Q: The target is a YhbY family RNA-binding protein from a Myxococcales bacterium, or possibly one domain of it: MAPSTKDLAGFQRRHLRKLAHSRKPIVFVGDAGVSDAVVAALDAALADHELVKVKLPGAEGKKALAAELAKRSSANLCGLVGHMAILFRPDPDESQIDLPTREN

The starting binder is an antibody Fv: VH: QVQLVQSGAEVKKPGASVKVSCKASGYNFLATFLHWVRQAPGQGLEWMGETLVADGTTTYNEKFKGKATMTRDTSTSTAYMELSSLRSEDTAVYYCTIRLVDERDKEYWGQGTLVTVSS VL: DIVMTQTPLSLSVTPGQPASISCRSSQSPVDGGVTIRIEWYLQKPGQSPKLLIYKNKNRASGVPDRFSGSGSGTDFTLKISRVEAEDVGVYYCFQKGLDPSTFGQGTKLEIK

This is the structural model for those sequences.
């Protein structure tokens, strides 16, 4: 099954940010930036949890780092809150997280 | 071949500590979570926690916080679990286990390490 | 912690007959939150546990097609369509999705 390529709507990103609020970061970006090891860790975390917080170093270039993380992991960037990038990559067969719709 | 080889059986007295090792080979050690599972004699399985090996971040089952400490050494491809303040209730077989990101239909288990705590 | 309750705890089955094991969660997922995903394991005497089913219904590598998993929400089932002597052991369900991940208490299957 190919992974989903669907973009998230704004209300869906807000939902995921809310769901991630109580989660602890489990992937950490250090001085080397978005290294191959960081991407491997992120790939494992996304495969197991679908929704992952990544702790970024300091304030410098955090938007660029978050974008690079999303691109290299084929994940959706749901937000950048403080020094945390919130990334979502649903299981291509069946996600464990049911995203809201605007139909109501 | 993917292998997880655990350290040998241990006999300890109450109040001591023990450190169980799990040496990994045949795959990229950094690219997985490594989980610890215990099984007391004649009892079921209990999930104890997991380590994201690349950065060492560990998520514990709350029951084992303060009892277990999970670490790893990336230079030797070895995960560790240390149990402190051992009691007789800690007598169990302790397993390490992994699932590869690109092989979700397979799971690899260590052979288990019996830790016996007796006076 | 979330409790996964297996029923029955013990089964004695004539070879060739079907068997069914239920696994029920003590908690429901929150709407819009993380759903429950079940794995099934078999532990034969003296061996490490082995994965049978992942993602509720997918058979692990090398698992015969007489094993099937089903269910969603809080109720999940492992079925063996025709029990064989090699199926003896203890079966565990394992939930992912609600923290902490937890095993059921196990179901011992014997041949009568």
């Amino acid at each position: 099954m190919a992974p989903s390529t669907k973009d998230l709507a704004g209300f869906q990103r807000r939902h995921l940010r809310k769901l991630a609020h109580s989660r602890k970061p489990i992937v950490f970006v250090g001085d080397a930036g978005v290294s191959d090891a960081v991407v491997a860790a992120l790939d494992a975390a996304l495969a197991d949890h679908e929704l992952v917080k990544v702790k970024l170093p300091g304030a410098e270039g955090k938007k660029a780092l978050a974008a690079e993380l999303a691109k290299r992991s084929s994940a959706n960037l749901c937000g950048l809150v403080g020094h945390m990038a919130i990334l979502f990559r649903p299981d291509p067969d069946e996600s464990q997280i049911d995203l809201p719709t605007r139909e109501n | 071949q993917v292998q997880l080889v655990q350290s040998g059986a241990e006999v300890k007295k109450p109040g001591a500590s023990v450190k169980v090792s799990c040496k990994a080979s045949g795959y990229n050690f950094l690219a997985t979570f490594l989980h610890w599972v215990r099984q007391a004699p004649g009892q079921g399985l209990e999930w104890m926690g997991e380590t994201l090996v690349a950065d060492g971040t560990t998520t514990y089952n709350e029951k084992f916080k303060g009892k277990a400490t999970m670490t790893r050494d990336t230079s030797t491809s070895t995960a560790y679990m240390e149990l402190s303040s051992l009691r007789s209730e800690d007598t169990a077989v302790y397993y390490c286990t992994i699932r590869l990101v690109d092989e979700r239909d397979k799971e690899y288990w260590g052979q288990g390490t019996l830790v016996t705590v007796s006076s | 912690d979330i409790v996964m309750t297996q029923t029955p705890l013990s089964l004695s089955v004539t070879p060739g007959q079907p068997a069914s094991i239920s696994c029920r969660s003590s908690q429901s997922p929150v709407d819009g939150g993380v759903t429950i995903r079940i794995e099934w394991y078999l532990q034969k005497p003296g061996q490490s546990p082995k994965l049978l089913i992942y993602k509720n219904k997918n058979r692990a590598s090398g698992v015969p097609d007489r094993f099937s998993g089903s269910g969603s929400g809080t109720d999940f089932t492992l079925k063996i369509s025709r029990v064989e002597a090699e199926d003896v052991g203890v079966y565990y369900c394992f939930q992912k999705g609600l923290d902490p991940s937890t095993f059921g208490q196990g179901t011992k299957l014997e041949i009568k």

How does it sit on the target?

A: The structures, like the effects of every swap, are computed rather than measured. Binder residues are marked HC (heavy chain) or LC (light chain), with sequential numbering along each chain.

The HC covers a target helix: HC Phe33, Leu52, Ala54 and Val101 lie against the run of alanines from Ala41 to Ala47, while HC Arg104 forms a salt bridge with target Asp48. HC Thr57 hydrogen-bonds to the backbone of target Ile26. The LC holds an acidic loop near the target's C-terminus, with LC Thr35 pairing with the Gln96 backbone and LC Arg37 and Lys55 meeting nearby carboxylates.

Q: What does HC D55V, in CDR-H2, do?

A: Predicted binding is stronger. HC Asp55 only grazes target Ile26, Val27 and Phe28, whereas valine rests against Ala41. HC Phe33 and Leu52 also gain contact with target Ile26, and HC Ala54 with Ala37. This nonpolar patch probably suits a small hydrophobic group better than a carboxylate, which is costly to take out of water. The variant becomes the template.

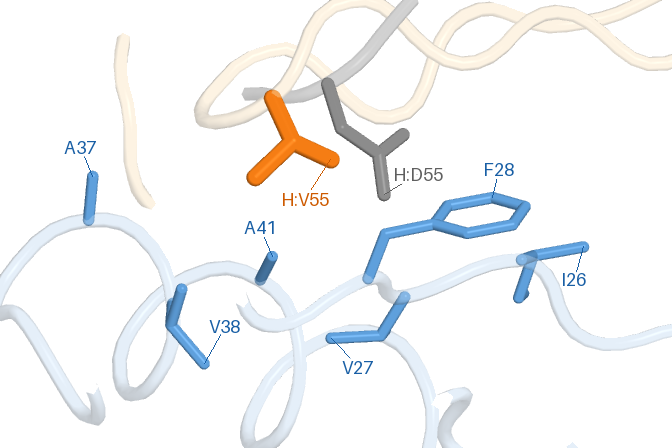
HC D55V near target Ile26, Val27, Phe28 and Ala41, with the old side chain gray, the new one orange and target residues blue. Each close-up shows one of several predicted models, with close polar atoms joined by dashes; the text counts only contacts that most of the models share.

Q: And LC G33H, in CDR-L1?

A: Predicted affinity is essentially unchanged. The glycine skims target Leu19, Gln96 and Ile97; histidine leans on His15 and hydrogen-bonds to the Asp98 backbone. The added contacts bring no evident gain, so the template keeps glycine.

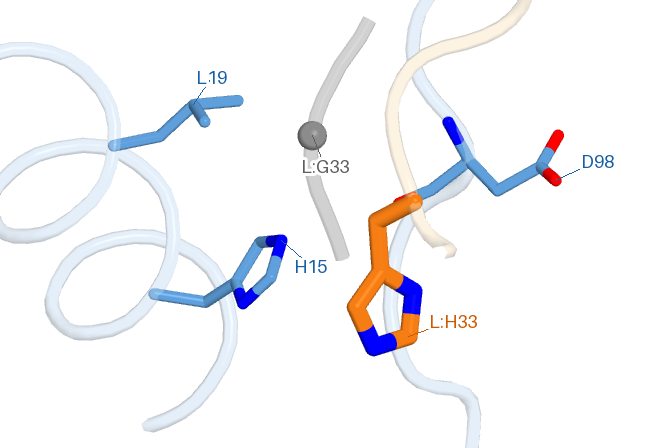
LC G33H beside target His15, Leu19 and Asp98.

Q: What happens with LC K96D, in CDR-L3?

A: The predicted effect is strongly negative. The lysine's backbone hydrogen bond to target Gln96 disappears, and the aspartate sits close to target Asp48, which also loses its salt bridge with HC Arg104. Repulsion between the carboxylates is the likely cause. Lysine stays.

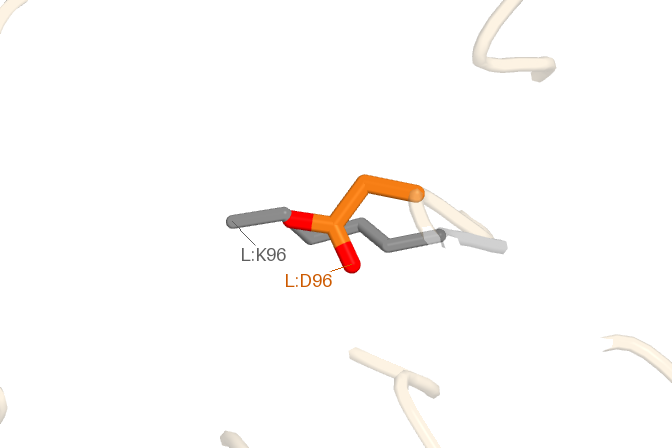
LC K96D, with the old binder laid onto the new pose and no target residue close enough to draw.

Q: How does HC E50T, in CDR-H2, fare?

A: Predicted affinity decreases. HC Glu50 lies near the like charge of target Asp48, while threonine makes no consistent target contact, and HC Ala54 slips off target Ala37. Removing a repulsion would ordinarily help, so the contacts do not readily explain this result. The template retains glutamate.

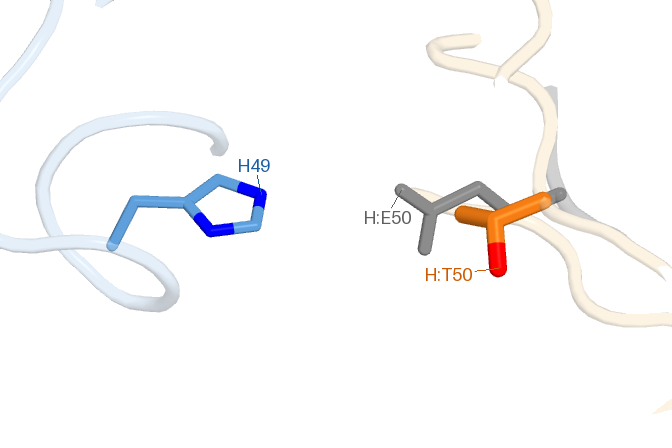
HC E50T near target His49.

Q: What about LC R37M, in CDR-L1?

A: The predicted effect is neutral. Methionine preserves the arginine's packing against target Gln96 but loses its hydrogen bond to the Glu94 backbone. HC Arg104 trades target Asp48 for Asp91 and Asp93, and LC Lys55 gains a salt bridge with target Glu50, which may compensate. The swap is not kept.

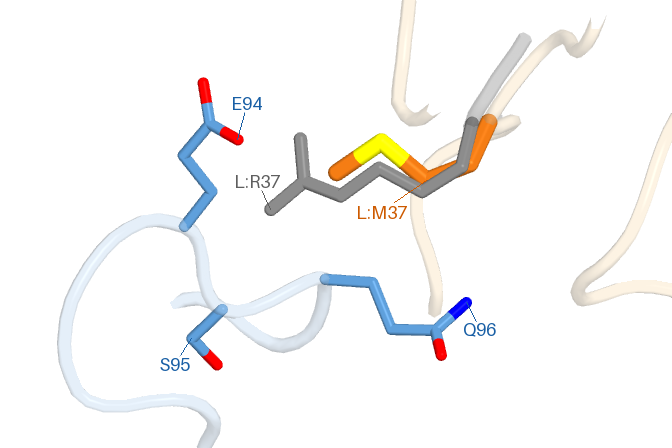
LC R37M alongside target Glu94, Ser95 and Gln96.

Q: Does LC G97S, in CDR-L3, change anything?

A: Predicted binding is about the same. Glycine and serine both merely brush target Gln96. LC Thr35 and Lys96 each give up a backbone hydrogen bond to that glutamine, at no apparent cost. Glycine remains.

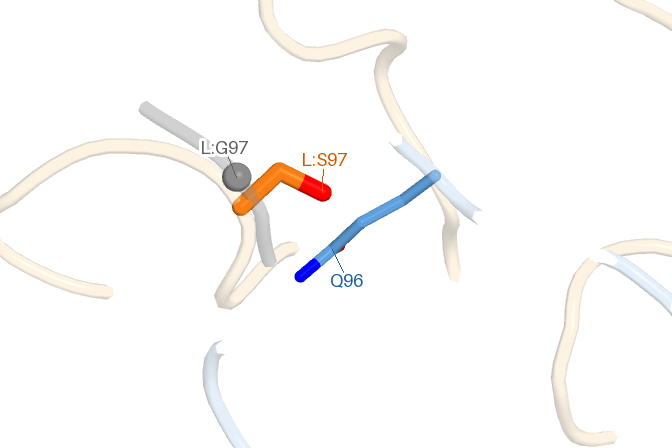
LC G97S near target Gln96.

Q: What follows from LC V34E, in CDR-L1?

A: Predicted binding is much weaker. Valine lies against target Gln96, but glutamate finds no stable partner. The disturbance reaches the other chain, where HC Thr57 loses its hold on target Ile26 and HC Phe33 leaves His49, although new salt bridges form elsewhere. A negative charge near this acidic loop plausibly unsettles the whole pose. The template keeps valine.

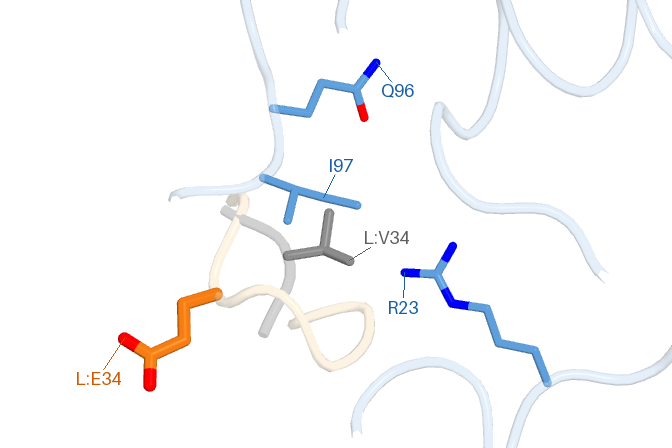
LC V34E with target Arg23, Gln96 and Ile97.

Q: What is the effect of HC A54G, in CDR-H2?

A: Predicted affinity increases. Alanine presses on target Ala37, Ala40 and Ala41, while glycine only just reaches Ala37 and Ala41. Next door, HC Val55 gains contact with target Val38, and HC Arg104 shifts from Asp48 to Asp91. Losing the methyl group, or gaining backbone freedom, may let the loop settle better against the helix. This variant is the new template.

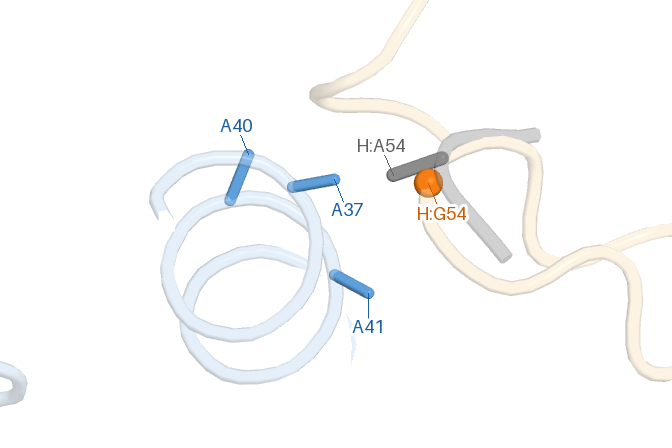
HC A54G facing target Ala37, Ala40 and Ala41.

Q: How about LC N58K, in CDR-L2?

A: There is no appreciable predicted effect. The asparagine's hydrogen bond to target Glu94 gives way to lysine resting on Asp93. Despite the acidic neighbours, the lysine forms no salt bridge, and it is not carried forward.

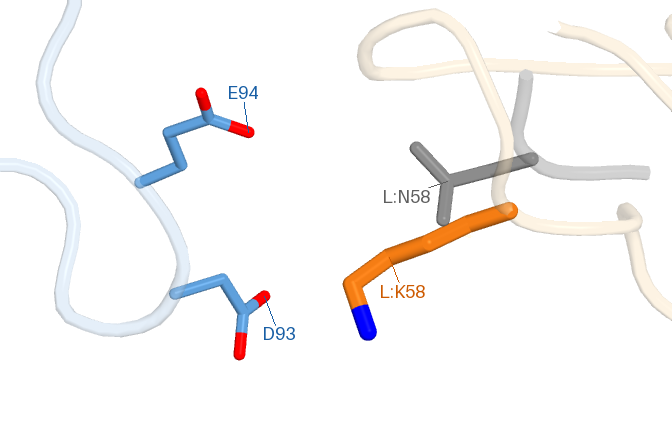
LC N58K beside target Asp93 and Glu94.

Q: And LC L98F, in CDR-L3?

A: Predicted affinity holds level. Neither leucine nor phenylalanine touches the target consistently here, so the ring seems to have little to work with. Leucine stays.

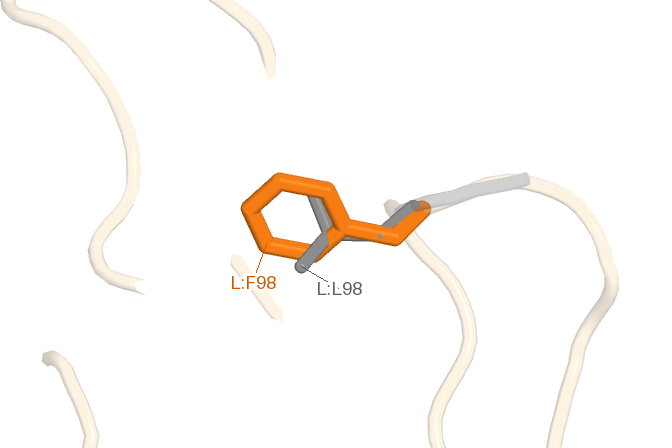
LC L98F, with no target residue close enough to draw.

Q: What does LC T35A, in CDR-L1, do?

A: It leaves predicted binding much as it is. The threonine side chain's hydrogen bond to the target Gln96 backbone goes, but alanine maintains the backbone pairing and nestles against Gln96. The hydroxyl therefore looks dispensable. The template is unchanged.

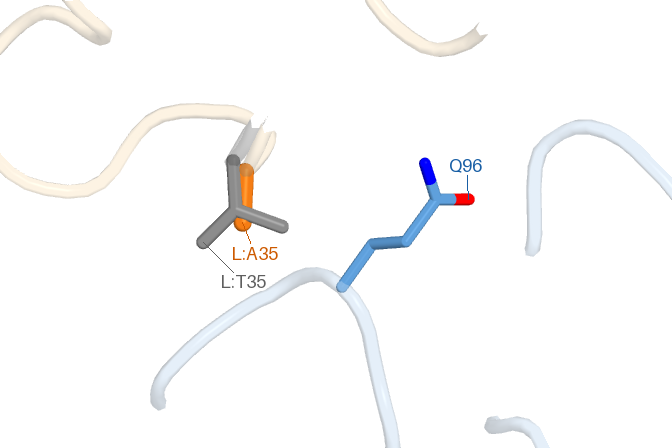
LC T35A against target Gln96.

Q: What comes of LC K57H, in CDR-L2?

A: The predicted effect is negligible. A salt bridge with target Glu94 becomes a hydrogen bond to the same residue, suggesting that a polar partner serves about as well as a full charge. Lysine is retained.

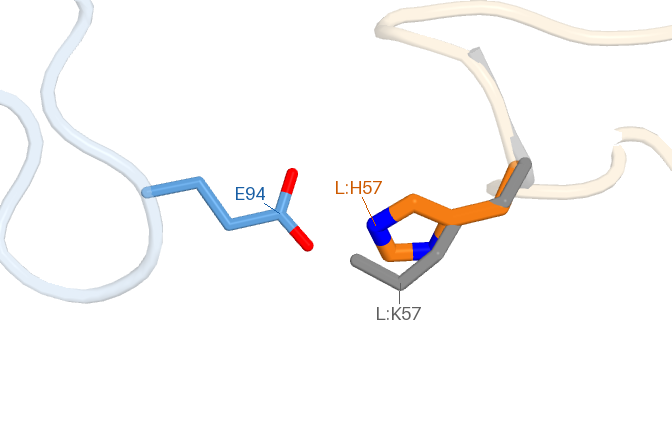
LC K57H near target Glu94.

Q: How does LC T35N compare with the template?

A: Predicted affinity is similar. Like threonine, asparagine bonds to the target Gln96 backbone through both its main chain and side chain, and it adds a hydrogen bond to Asp98. That bond may do little more than replace one to water. Threonine stays.

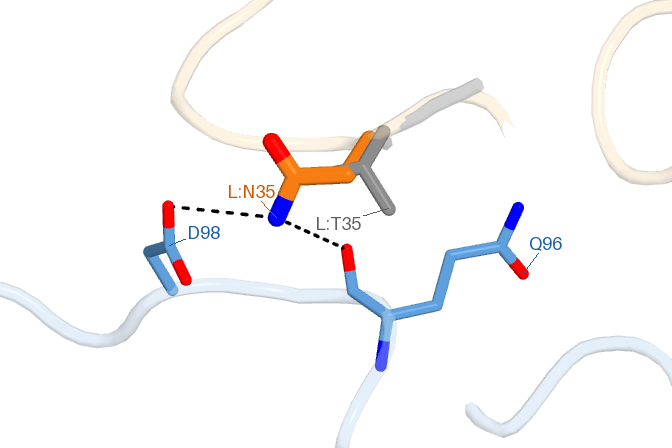
LC T35N with target Gln96 and Asp98.

Q: What happens with HC V55L?

A: Predicted binding is weaker. Valine fits among target Phe28, Val38 and Ala41. Leucine keeps Ala41 but exchanges the others for Val27, and HC Leu52 comes away from target Ile26. Since valine is favored over both aspartate and leucine, the site appears to need a compact shape as well as hydrophobicity. Valine remains in the template.

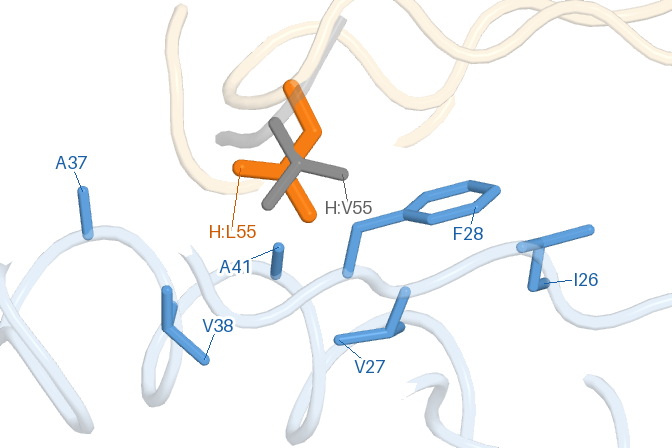
HC V55L among target Val27, Phe28, Val38 and Ala41.

Q: What about LC T35I?

A: Predicted affinity shows no real change. Isoleucine lacks the threonine's side-chain hydrogen bond, but packs against target Gln96 and keeps the backbone pairing. All the residues tried here share that pairing, which probably explains the position's tolerance. The swap is set aside.

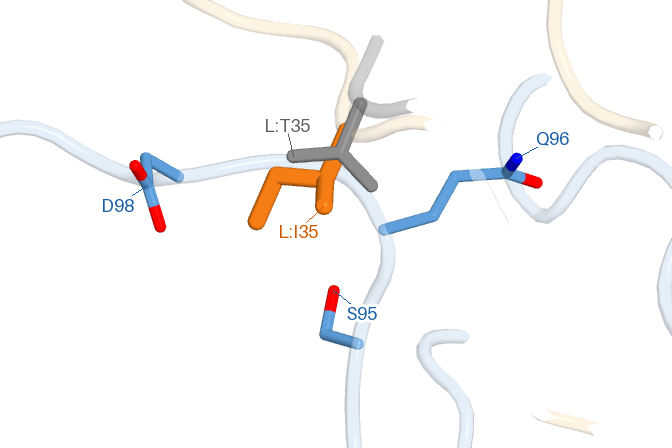
LC T35I beside target Ser95, Gln96 and Asp98.

Q: How does HC T57I, in CDR-H2, fare?

A: The predicted effect is negative. Threonine both touches target Ile26 and hydrogen-bonds to its backbone. Isoleucine contacts Ile26 and Phe28 but cannot make that bond, and HC Phe33 and Leu52 both lose Ile26. The hydroxyl likely positions the loop, though the added bulk may also interfere. The template keeps threonine.

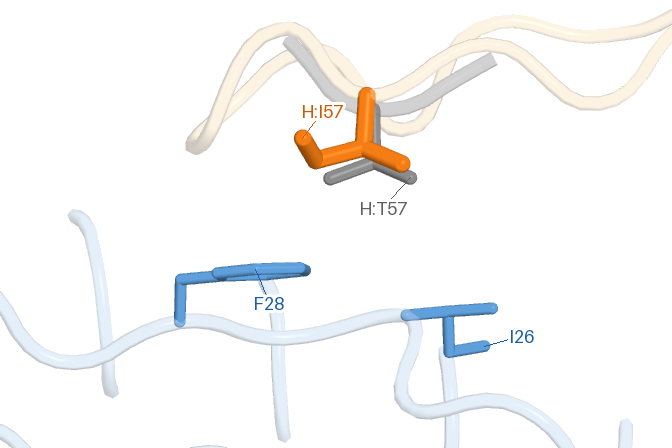
HC T57I next to target Ile26 and Phe28.

Q: And LC P100T, in CDR-L3?

A: Predicted affinity increases. Neither proline nor threonine has a lasting target contact, so the effect is presumably indirect. HC Ala31 gains contact with target Ala40, and HC Val101 with Asp43. HC Arg104 returns from target Asp91 to Asp48, and HC Glu50 no longer crowds that aspartate, though LC Val34 leaves target Gln96. Freeing the loop from proline may let the chains seat differently, but some of these shifts also appear in neutral variants, so the cause is uncertain. The swap joins the template.

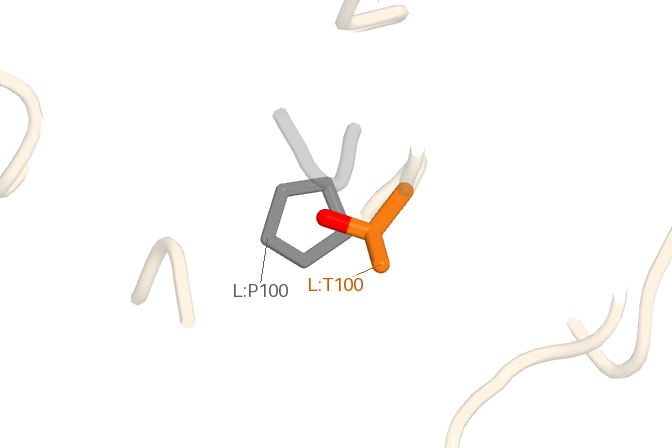
LC P100T, with no target residue close enough to draw.

Q: Which design is best overall?

A: The one combining HC D55V, HC A54G and LC P100T. Its predicted binding is much stronger than the starting design's, and its interface is modelled with confidence.

Its sequence is: VH: QVQLVQSGAEVKKPGASVKVSCKASGYNFLATFLHWVRQAPGQGLEWMGETLVGVGTTTYNEKFKGKATMTRDTSTSTAYMELSSLRSEDTAVYYCTIRLVDERDKEYWGQGTLVTVSS VL: DIVMTQTPLSLSVTPGQPASISCRSSQSPVDGGVTIRIEWYLQKPGQSPKLLIYKNKNRASGVPDRFSGSGSGTDFTLKISRVEAEDVGVYYCFQKGLDTSTFGQGTKLEIK

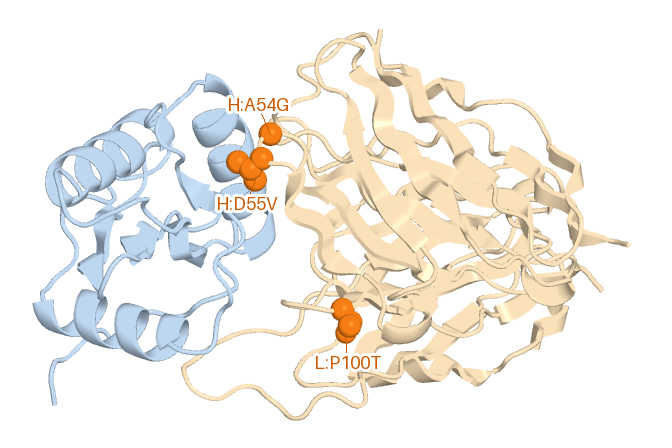
The whole final complex, with the target pale blue, the binder pale orange and side chains that differ from the start shown as orange spheres.

Q: What does this target want from a binder?

A: The predictions favor a close, nonpolar fit over the target's alanine-rich helix and Ile26. HC Phe33, Leu52 and Val101 supply much of the packing, helped by glycine at HC 54 and a compact valine at HC 55. Threonine at HC 57 adds a hydrogen bond to the target backbone.

Around the target's acidic residues, they favor positive or polar partners. In the final model, HC Arg104 and LC Lys96 pair with target Asp48, while LC Arg37, Lys55 and Lys57 meet target Glu50, Asp91 and Glu94, though the charges at LC 37 and 57 are individually replaceable. LC 35 pairs with target Gln96 through its backbone and accepts varied side chains. Away from direct contact, threonine is preferred to proline at LC 100.

The predictions argue most strongly against acidic swaps at LC 34 and LC 96, where valine and lysine fare far better. They also disfavor aspartate or leucine at HC 55, isoleucine at HC 57, and threonine in place of HC Glu50, even though that glutamate can look poorly placed.